# Antibody variants against S-adenosylmethionine decarboxylase proenzyme

A phenylalanine projecting from a helix is the most distinctive residue of this site on S-adenosylmethionine decarboxylase proenzyme from Comamonadaceae. An arginine and a glycine lie about a turn away, with another helix and a stretch of strand nearby. The binder is an antibody Fv, numbered sequentially along each chain. All structures and effects on binding described here are computed predictions, not laboratory measurements.

Target sequence: MRGLHLTADLYQCRCEGRWLTDAQQLGQFARQAAEAVGLVVEREMAHVDASGGAMAALLLAGSHVCLHTWPQERGVTVDVCLAHAQDDFSAKARGLMFALVQRFQPEWTEQRSLDRGDGE

Starting design: VH: QVQLVQSGAEVKKPGSSVKVSCKASGYTSNLAPISWVRQAPGQGLEYLGIINPALGTTNYNEKFKGRVTITADKSTSTAYMELSSLRSEDTAVYYCARDSENSRRPYGDMEVWGQGTMVTVSS VL: DVVMTQSPLSLPVTLGQPASISCRSSQSLRYGESVNNRYWFQQRPGQSPRRLIYEASNRDSGVPDRFSGSGSGTDFTLKISRVEAEDVGVYYCMQTIQVPITFGQGTKLEIK

Each trial is compared with the parent, the best design up to that point.

## The heavy-chain loops

Q: What happens when heavy-chain R104N and D109K are made together in CDR-H3?

A: The variant is predicted to bind worse. In the parent, heavy-chain Arg104 lies against target Ser113 and forms a salt bridge with target Asp115, while heavy-chain Asp109 has no consistent target contact. The variant cannot be placed reliably on the target. A short, neutral asparagine cannot form that salt bridge, though the charge reversal at position 109 may also contribute.

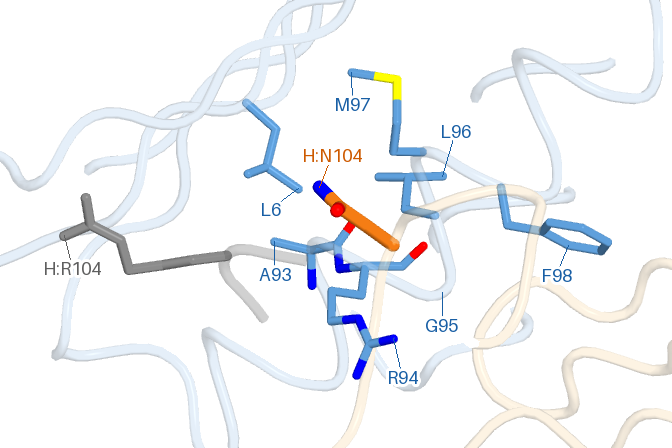
Heavy-chain R104N is overlaid on the parent's pose near target Arg94 and Phe98, with the old side chain gray, the new one orange and target residues blue. Dashes in these pictures mark polar contacts in a single prediction; only those that persist from model to model count as bonds in the text.

Q: How does heavy-chain T57E in CDR-H2 fare?

A: Predicted binding is weaker. Heavy-chain Thr57 only brushes target Phe98, Ala99 and Gln102, and with glutamate there the binding arrangement becomes uncertain. A longer, charged side chain is probably a poor match for this largely nonpolar patch of helix.

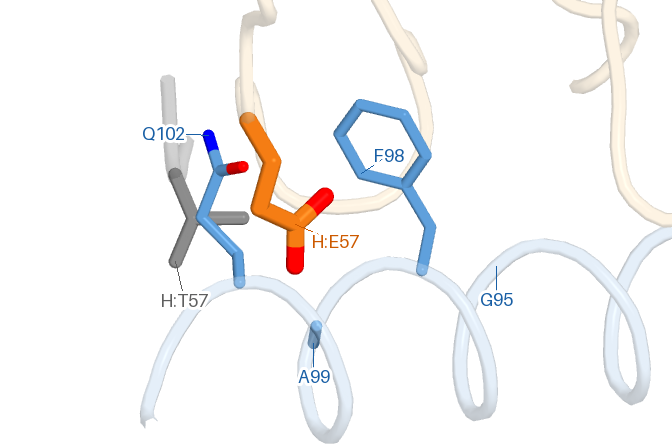
Heavy-chain T57E is shown with target Phe98, Ala99 and Gln102.

Q: What do heavy-chain L31W in CDR-H1 and P106W in CDR-H3 do?

A: Together they are expected to reduce affinity. Heavy-chain Leu31 rests on target Ala91, and heavy-chain Pro106 grazes target Arg94. No dependable complex emerges with the tryptophans. Either ring might crowd the interface, and removing proline might also loosen CDR-H3.

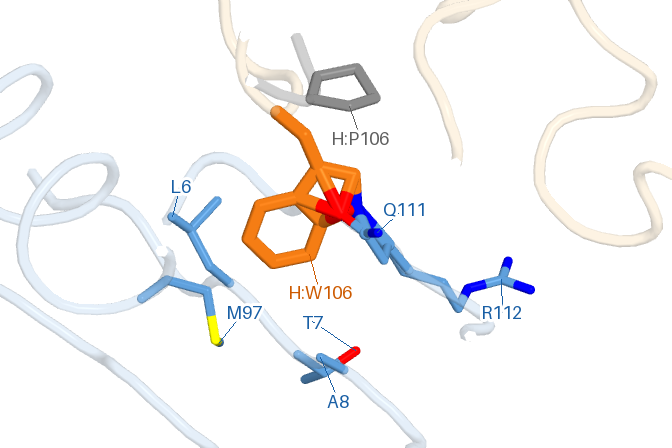
Heavy-chain P106W is shown with target Leu6, Met97 and Gln111.

## The light chain and the target strand

Q: What is the effect of light-chain I97Y in CDR-L3?

A: This replacement is predicted to impair binding. Light-chain Ile97 sits against target Thr109 on the strand, whereas the tyrosine variant has no clear placement. The space may suit a compact aliphatic side chain better than a long aromatic one.

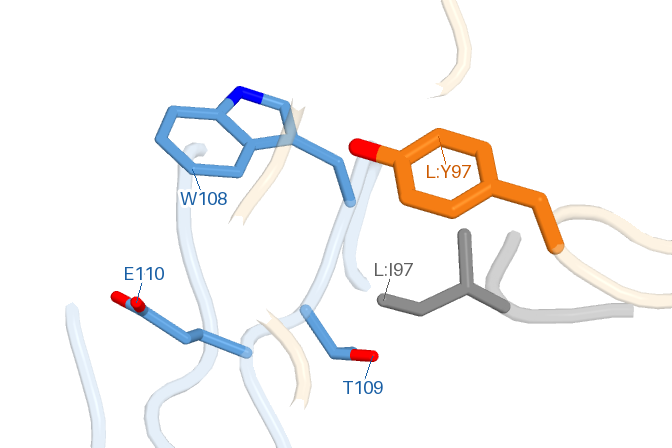
Light-chain I97Y appears beside target Trp108, Thr109 and Glu110.

Q: How do light-chain G32T and S34Y in CDR-L1 compare with the parent?

A: The modelled interface deteriorates. Light-chain Gly32 lightly touches target Arg112, and light-chain Ser34 hydrogen-bonds to the backbone of target Ser113. The variant's geometry is too uncertain to assign contacts. Tyrosine probably cannot put its hydroxyl where serine does, and threonine may restrict a bend that glycine allows.

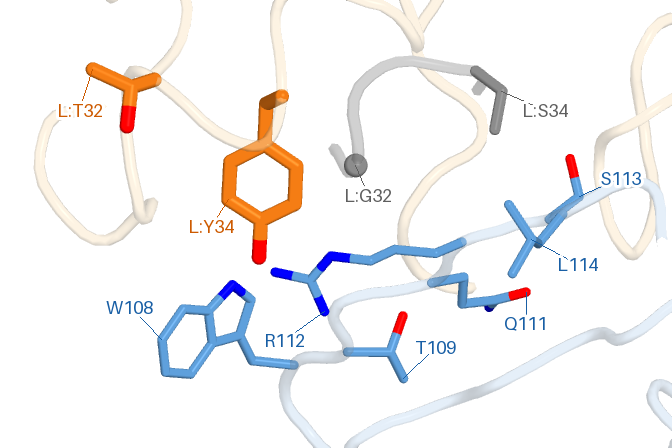
Light-chain G32T and S34Y are overlaid on the parent's pose near target Arg112 and Ser113.

## The tip of CDR-H3 and the rim of the site

Q: What does heavy-chain R104S do on its own?

A: It is expected to reduce affinity. Serine lacks the reach and charge with which heavy-chain Arg104 meets target Ser113 and Asp115, and the variant finds no convincing position on the target. Because this replacement stands alone, it points to the arginine itself as useful, most likely through its salt bridge.

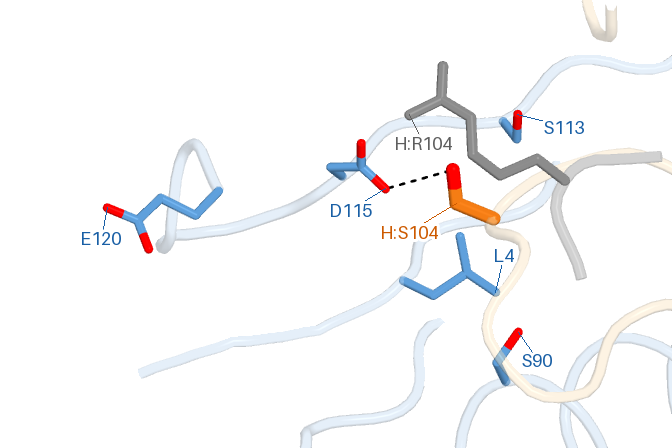
Heavy-chain R104S is shown with target Ser90, Ser113 and Asp115.

Q: What follows from pairing heavy-chain P106W with light-chain R30N in CDR-L1?

A: The pair is predicted to bind worse. Heavy-chain Pro106 and light-chain Arg30 make only glancing contact with target Arg94 and Glu110, respectively, and the new complex is poorly defined. These contacts do not explain the result. P106W has now appeared in two weaker variants, which casts suspicion on it without isolating it.

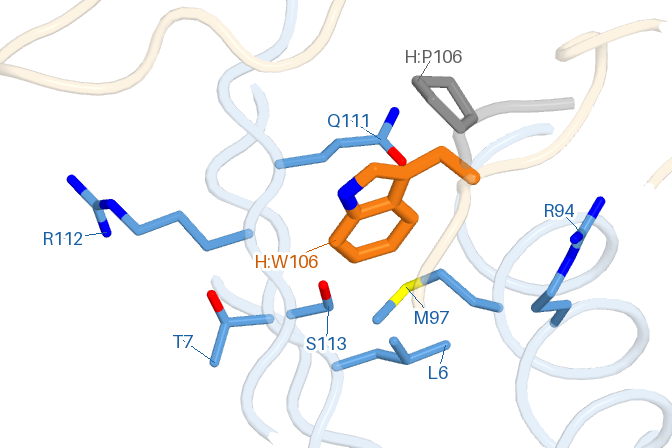
Heavy-chain P106W is drawn with target Arg94, Met97 and Gln111.

Q: How do heavy-chain S29N in CDR-H1 and R105K in CDR-H3 fare?

A: Predicted binding is about the same, and the parent is kept. Heavy-chain Lys105 retains the hydrogen bond to target Arg94, which comes from the binder's backbone and so need not depend on arginine. Heavy-chain position 29 loses a faint contact with target Ala91, and heavy-chain Arg104 comes away from target Ser113, at no evident net cost.

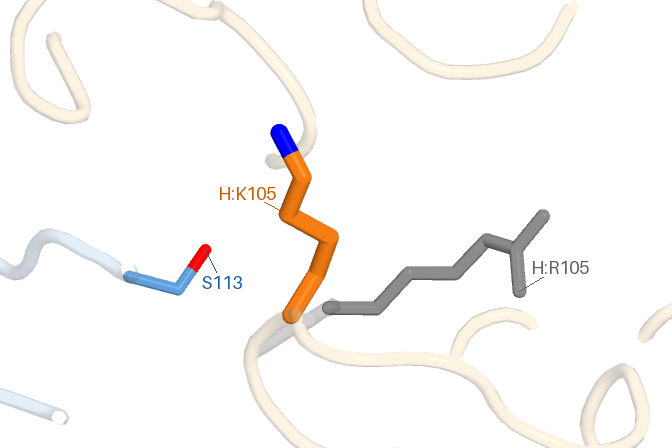
Heavy-chain R105K is shown with target Ser113.

## The loops around the target helix

Q: What happens with heavy-chain N52F in CDR-H2 and light-chain V99L in CDR-L3?

A: The variant is predicted to bind far better and becomes the parent. Heavy-chain Asn52 hydrogen-bonds to the backbone of target Gly95 and touches target Phe98. Phenylalanine gives up that bond and lies across target Arg94, Gly95 and Phe98. Glycine has no side chain, so it plausibly leaves a flat spot on the helix for a ring to cover.

Light-chain Leu99 just reaches target Phe98 and Gln102, where valine has no steady contact. Elsewhere, light-chain Gln98 gains a hydrogen bond to the backbone of target Thr109, heavy-chain Leu31 meets target Asp88, and heavy-chain Arg104 shifts its packing from target Ser113 to Asp115. Heavy-chain Thr58 loses its backbone bond to target Gln102. The contacts suggest a larger role for N52F, but neither replacement is tested alone.

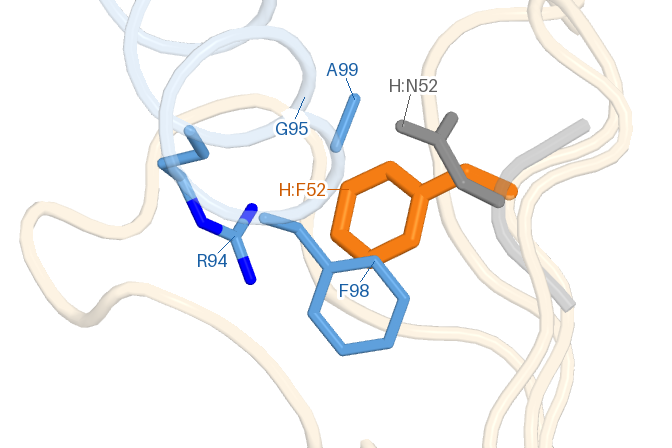
Heavy-chain N52F is shown with target Arg94, Gly95 and Phe98.

Q: What do heavy-chain S100G and P106Y do in CDR-H3?

A: They are predicted to impair binding. Heavy-chain Gly100 keeps the backbone hydrogen bond to target Arg94. Heavy-chain Pro106 rests on target Gln111 in this parent, and tyrosine extends that contact to target Arg94, Met97 and Phe98. However, target Arg94 loses its salt bridge with heavy-chain Asp99 and its bond to the backbone of heavy-chain Arg105, while heavy-chain Arg104 stops packing against target Asp115. The extra packing seems not to repay the disturbed polar contacts.

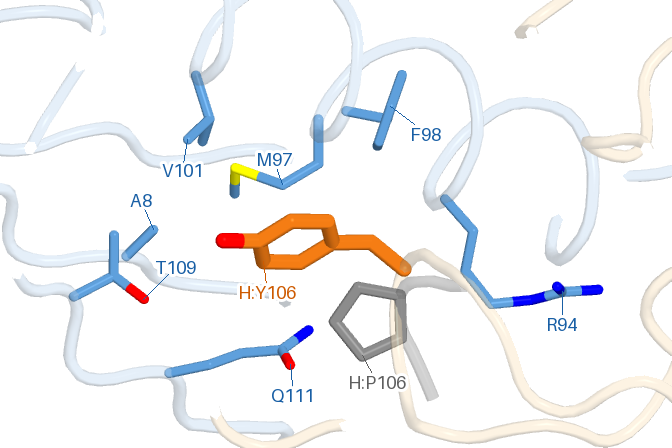
Heavy-chain P106Y appears with target Arg94, Met97, Phe98 and Gln111.

Q: What is the effect of heavy-chain L31V with heavy-chain T57S?

A: Predicted binding is weaker. Heavy-chain Leu31 spans target Asp88, Ala91 and Lys92, whereas valine only skims Ala91. Heavy-chain Thr57 now sits against target Phe98, Ala99 and Gln102, of which serine keeps only Phe98. Each replacement removes a carbon, apparently leaving a looser fit. New contacts from heavy-chain Asn59 to target Phe98, and from the backbone of heavy-chain Pro106 to target Arg94, do not compensate.

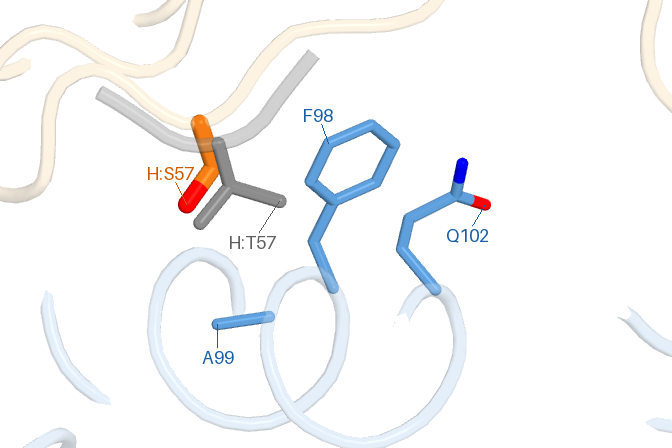
Heavy-chain T57S is shown with target Phe98, Ala99 and Gln102.

Q: How does CDR-H3 respond to heavy-chain D99W and P106S?

A: The modelled interface deteriorates sharply. In the parent, heavy-chain Asp99 forms a salt bridge with target Arg94 and heavy-chain Pro106 lies against target Gln111. The variant has no trustworthy placement. Putting a bulky neutral ring in place of the arginine's charge partner is a likely cause, although serine may also make the loop less rigid.

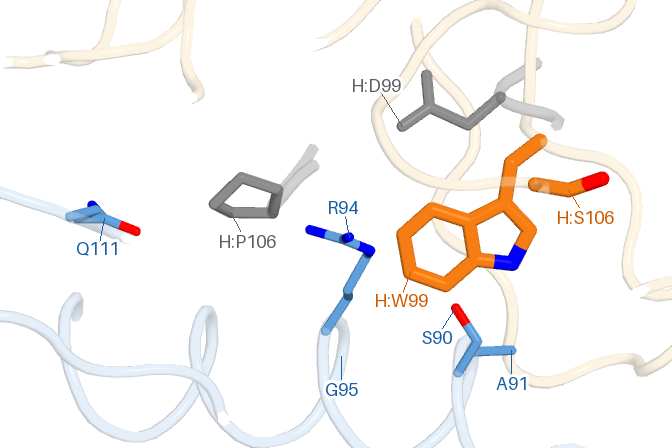
Heavy-chain D99W and P106S are drawn with target Ala91, Arg94 and Gln111.

Q: What comes of heavy-chain I50L in CDR-H2 with R104L in CDR-H3?

A: This pair is expected to reduce affinity greatly. Heavy-chain Leu50 contacts target Phe98, as isoleucine does. Heavy-chain Leu104 touches target Asp115 and bonds through its own backbone to target Ser113, but it lacks the salt bridge and the parent's contact with target Leu4. Heavy-chain Arg105 also loses its backbone bond to target Arg94. The missing charge is the likeliest explanation, consistent with the asparagine and serine variants at position 104.

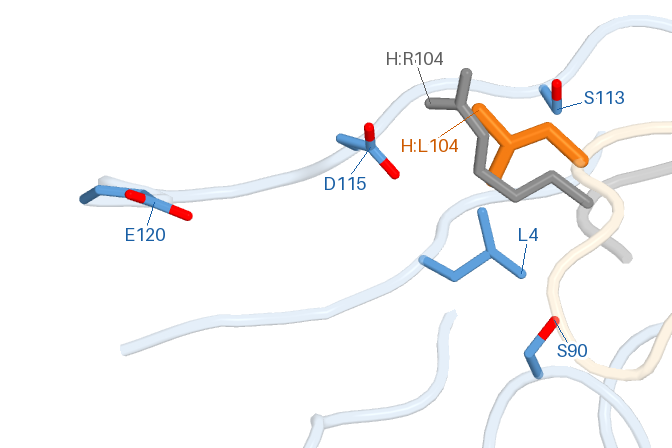
Heavy-chain R104L is shown with target Leu4, Ser113 and Asp115.

Q: What does heavy-chain R105S do on its own?

A: It is predicted to improve binding and is carried forward. The backbone bond to target Arg94 persists, and that arginine gains hydrogen bonds with heavy-chain Ser103 and the backbone of heavy-chain Tyr107, while losing one with heavy-chain Ser100. Heavy-chain Arg104 gains a bond to target Ser90 but loses packing against target Asp115, and heavy-chain Ile50 leaves target Phe98. Since the earlier lysine variant shows no gain, a small, uncharged residue may help the loop settle around the target's positively charged arginine.

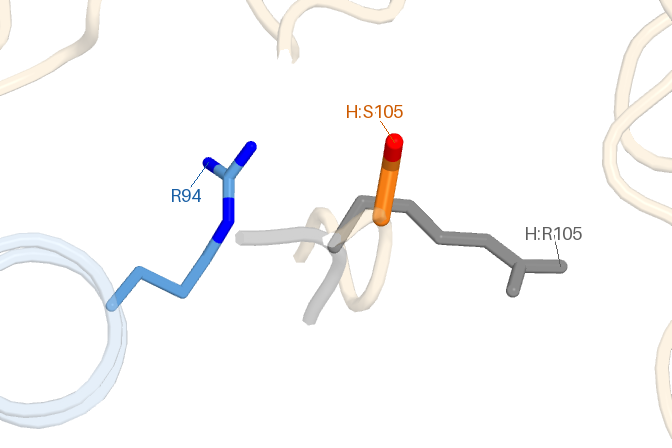
Heavy-chain R105S appears beside target Arg94.

Q: How does heavy-chain P33F in CDR-H1 fare?

A: Predicted binding is stronger, and the replacement is kept. Heavy-chain Pro33 scarcely reaches target Arg94, whereas phenylalanine rests against target Phe98. Heavy-chain Ile50 and Asn59 also close on that ring, and heavy-chain Leu31 reaches target Val37. In exchange, heavy-chain Phe52 and Ser103 stop packing against target Arg94, and heavy-chain Arg104 leaves target Leu4. Fuller burial of the target's phenylalanine probably accounts for the gain.

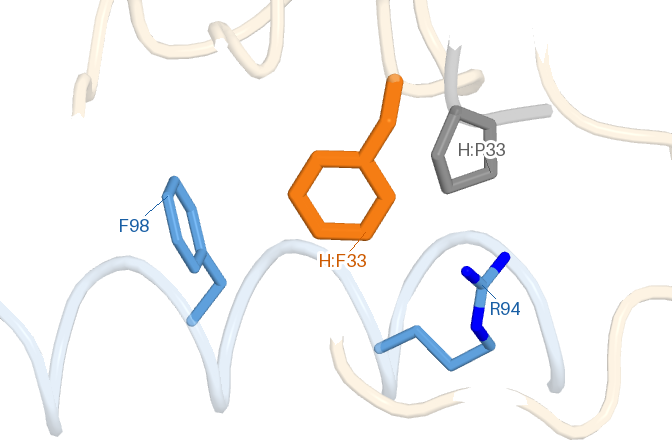
Heavy-chain P33F is shown with target Arg94 and Phe98.

## The whole interface

The best design of the series carries heavy-chain P33F, N52F and R105S with light-chain V99L. It is predicted to bind far better than the starting design, and its interface is modelled with confidence.

Final design: VH: QVQLVQSGAEVKKPGSSVKVSCKASGYTSNLAFISWVRQAPGQGLEYLGIIFPALGTTNYNEKFKGRVTITADKSTSTAYMELSSLRSEDTAVYYCARDSENSRSPYGDMEVWGQGTMVTVSS VL: DVVMTQSPLSLPVTLGQPASISCRSSQSLRYGESVNNRYWFQQRPGQSPRRLIYEASNRDSGVPDRFSGSGSGTDFTLKISRVEAEDVGVYYCMQTIQLPITFGQGTKLEIK

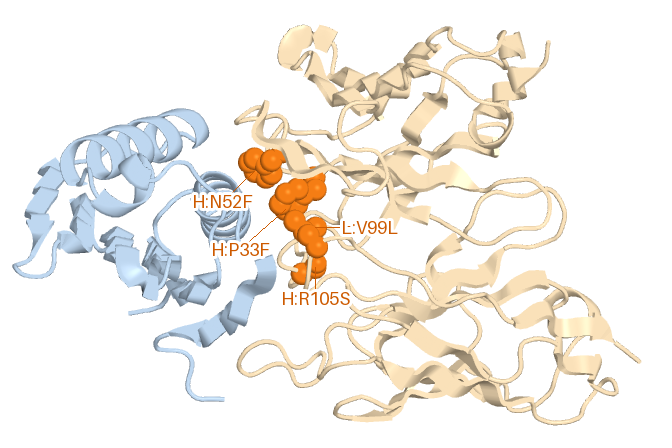
The final complex shows the target in pale blue and the binder in pale orange, with side chains that differ from the start as orange spheres.

The predictions favor a hydrophobic enclosure for target Phe98 and Gly95, with aromatic rings at heavy-chain positions 33 and 52 supported by heavy-chain Ile50, Thr57 and Tyr107. Heavy-chain Leu31 and Leu55 extend this nonpolar surface to target Val37. They also favor matched charges, with heavy-chain Asp99 facing target Arg94 and heavy-chain Arg104 facing target Asp115, next to a small, neutral residue at heavy-chain position 105. Along the strand, light-chain Tyr31 covers target Gln111 to Ser113, and light-chain Gln98 hydrogen-bonds to target Thr109.

The clearest things to avoid are removing heavy-chain Arg104, placing glutamate at heavy-chain position 57 and placing tyrosine at light-chain position 97. On the less direct evidence of paired replacements, the predictions also favor keeping heavy-chain Leu31, Asp99 and Pro106, and keeping light-chain positions 32 and 34 small.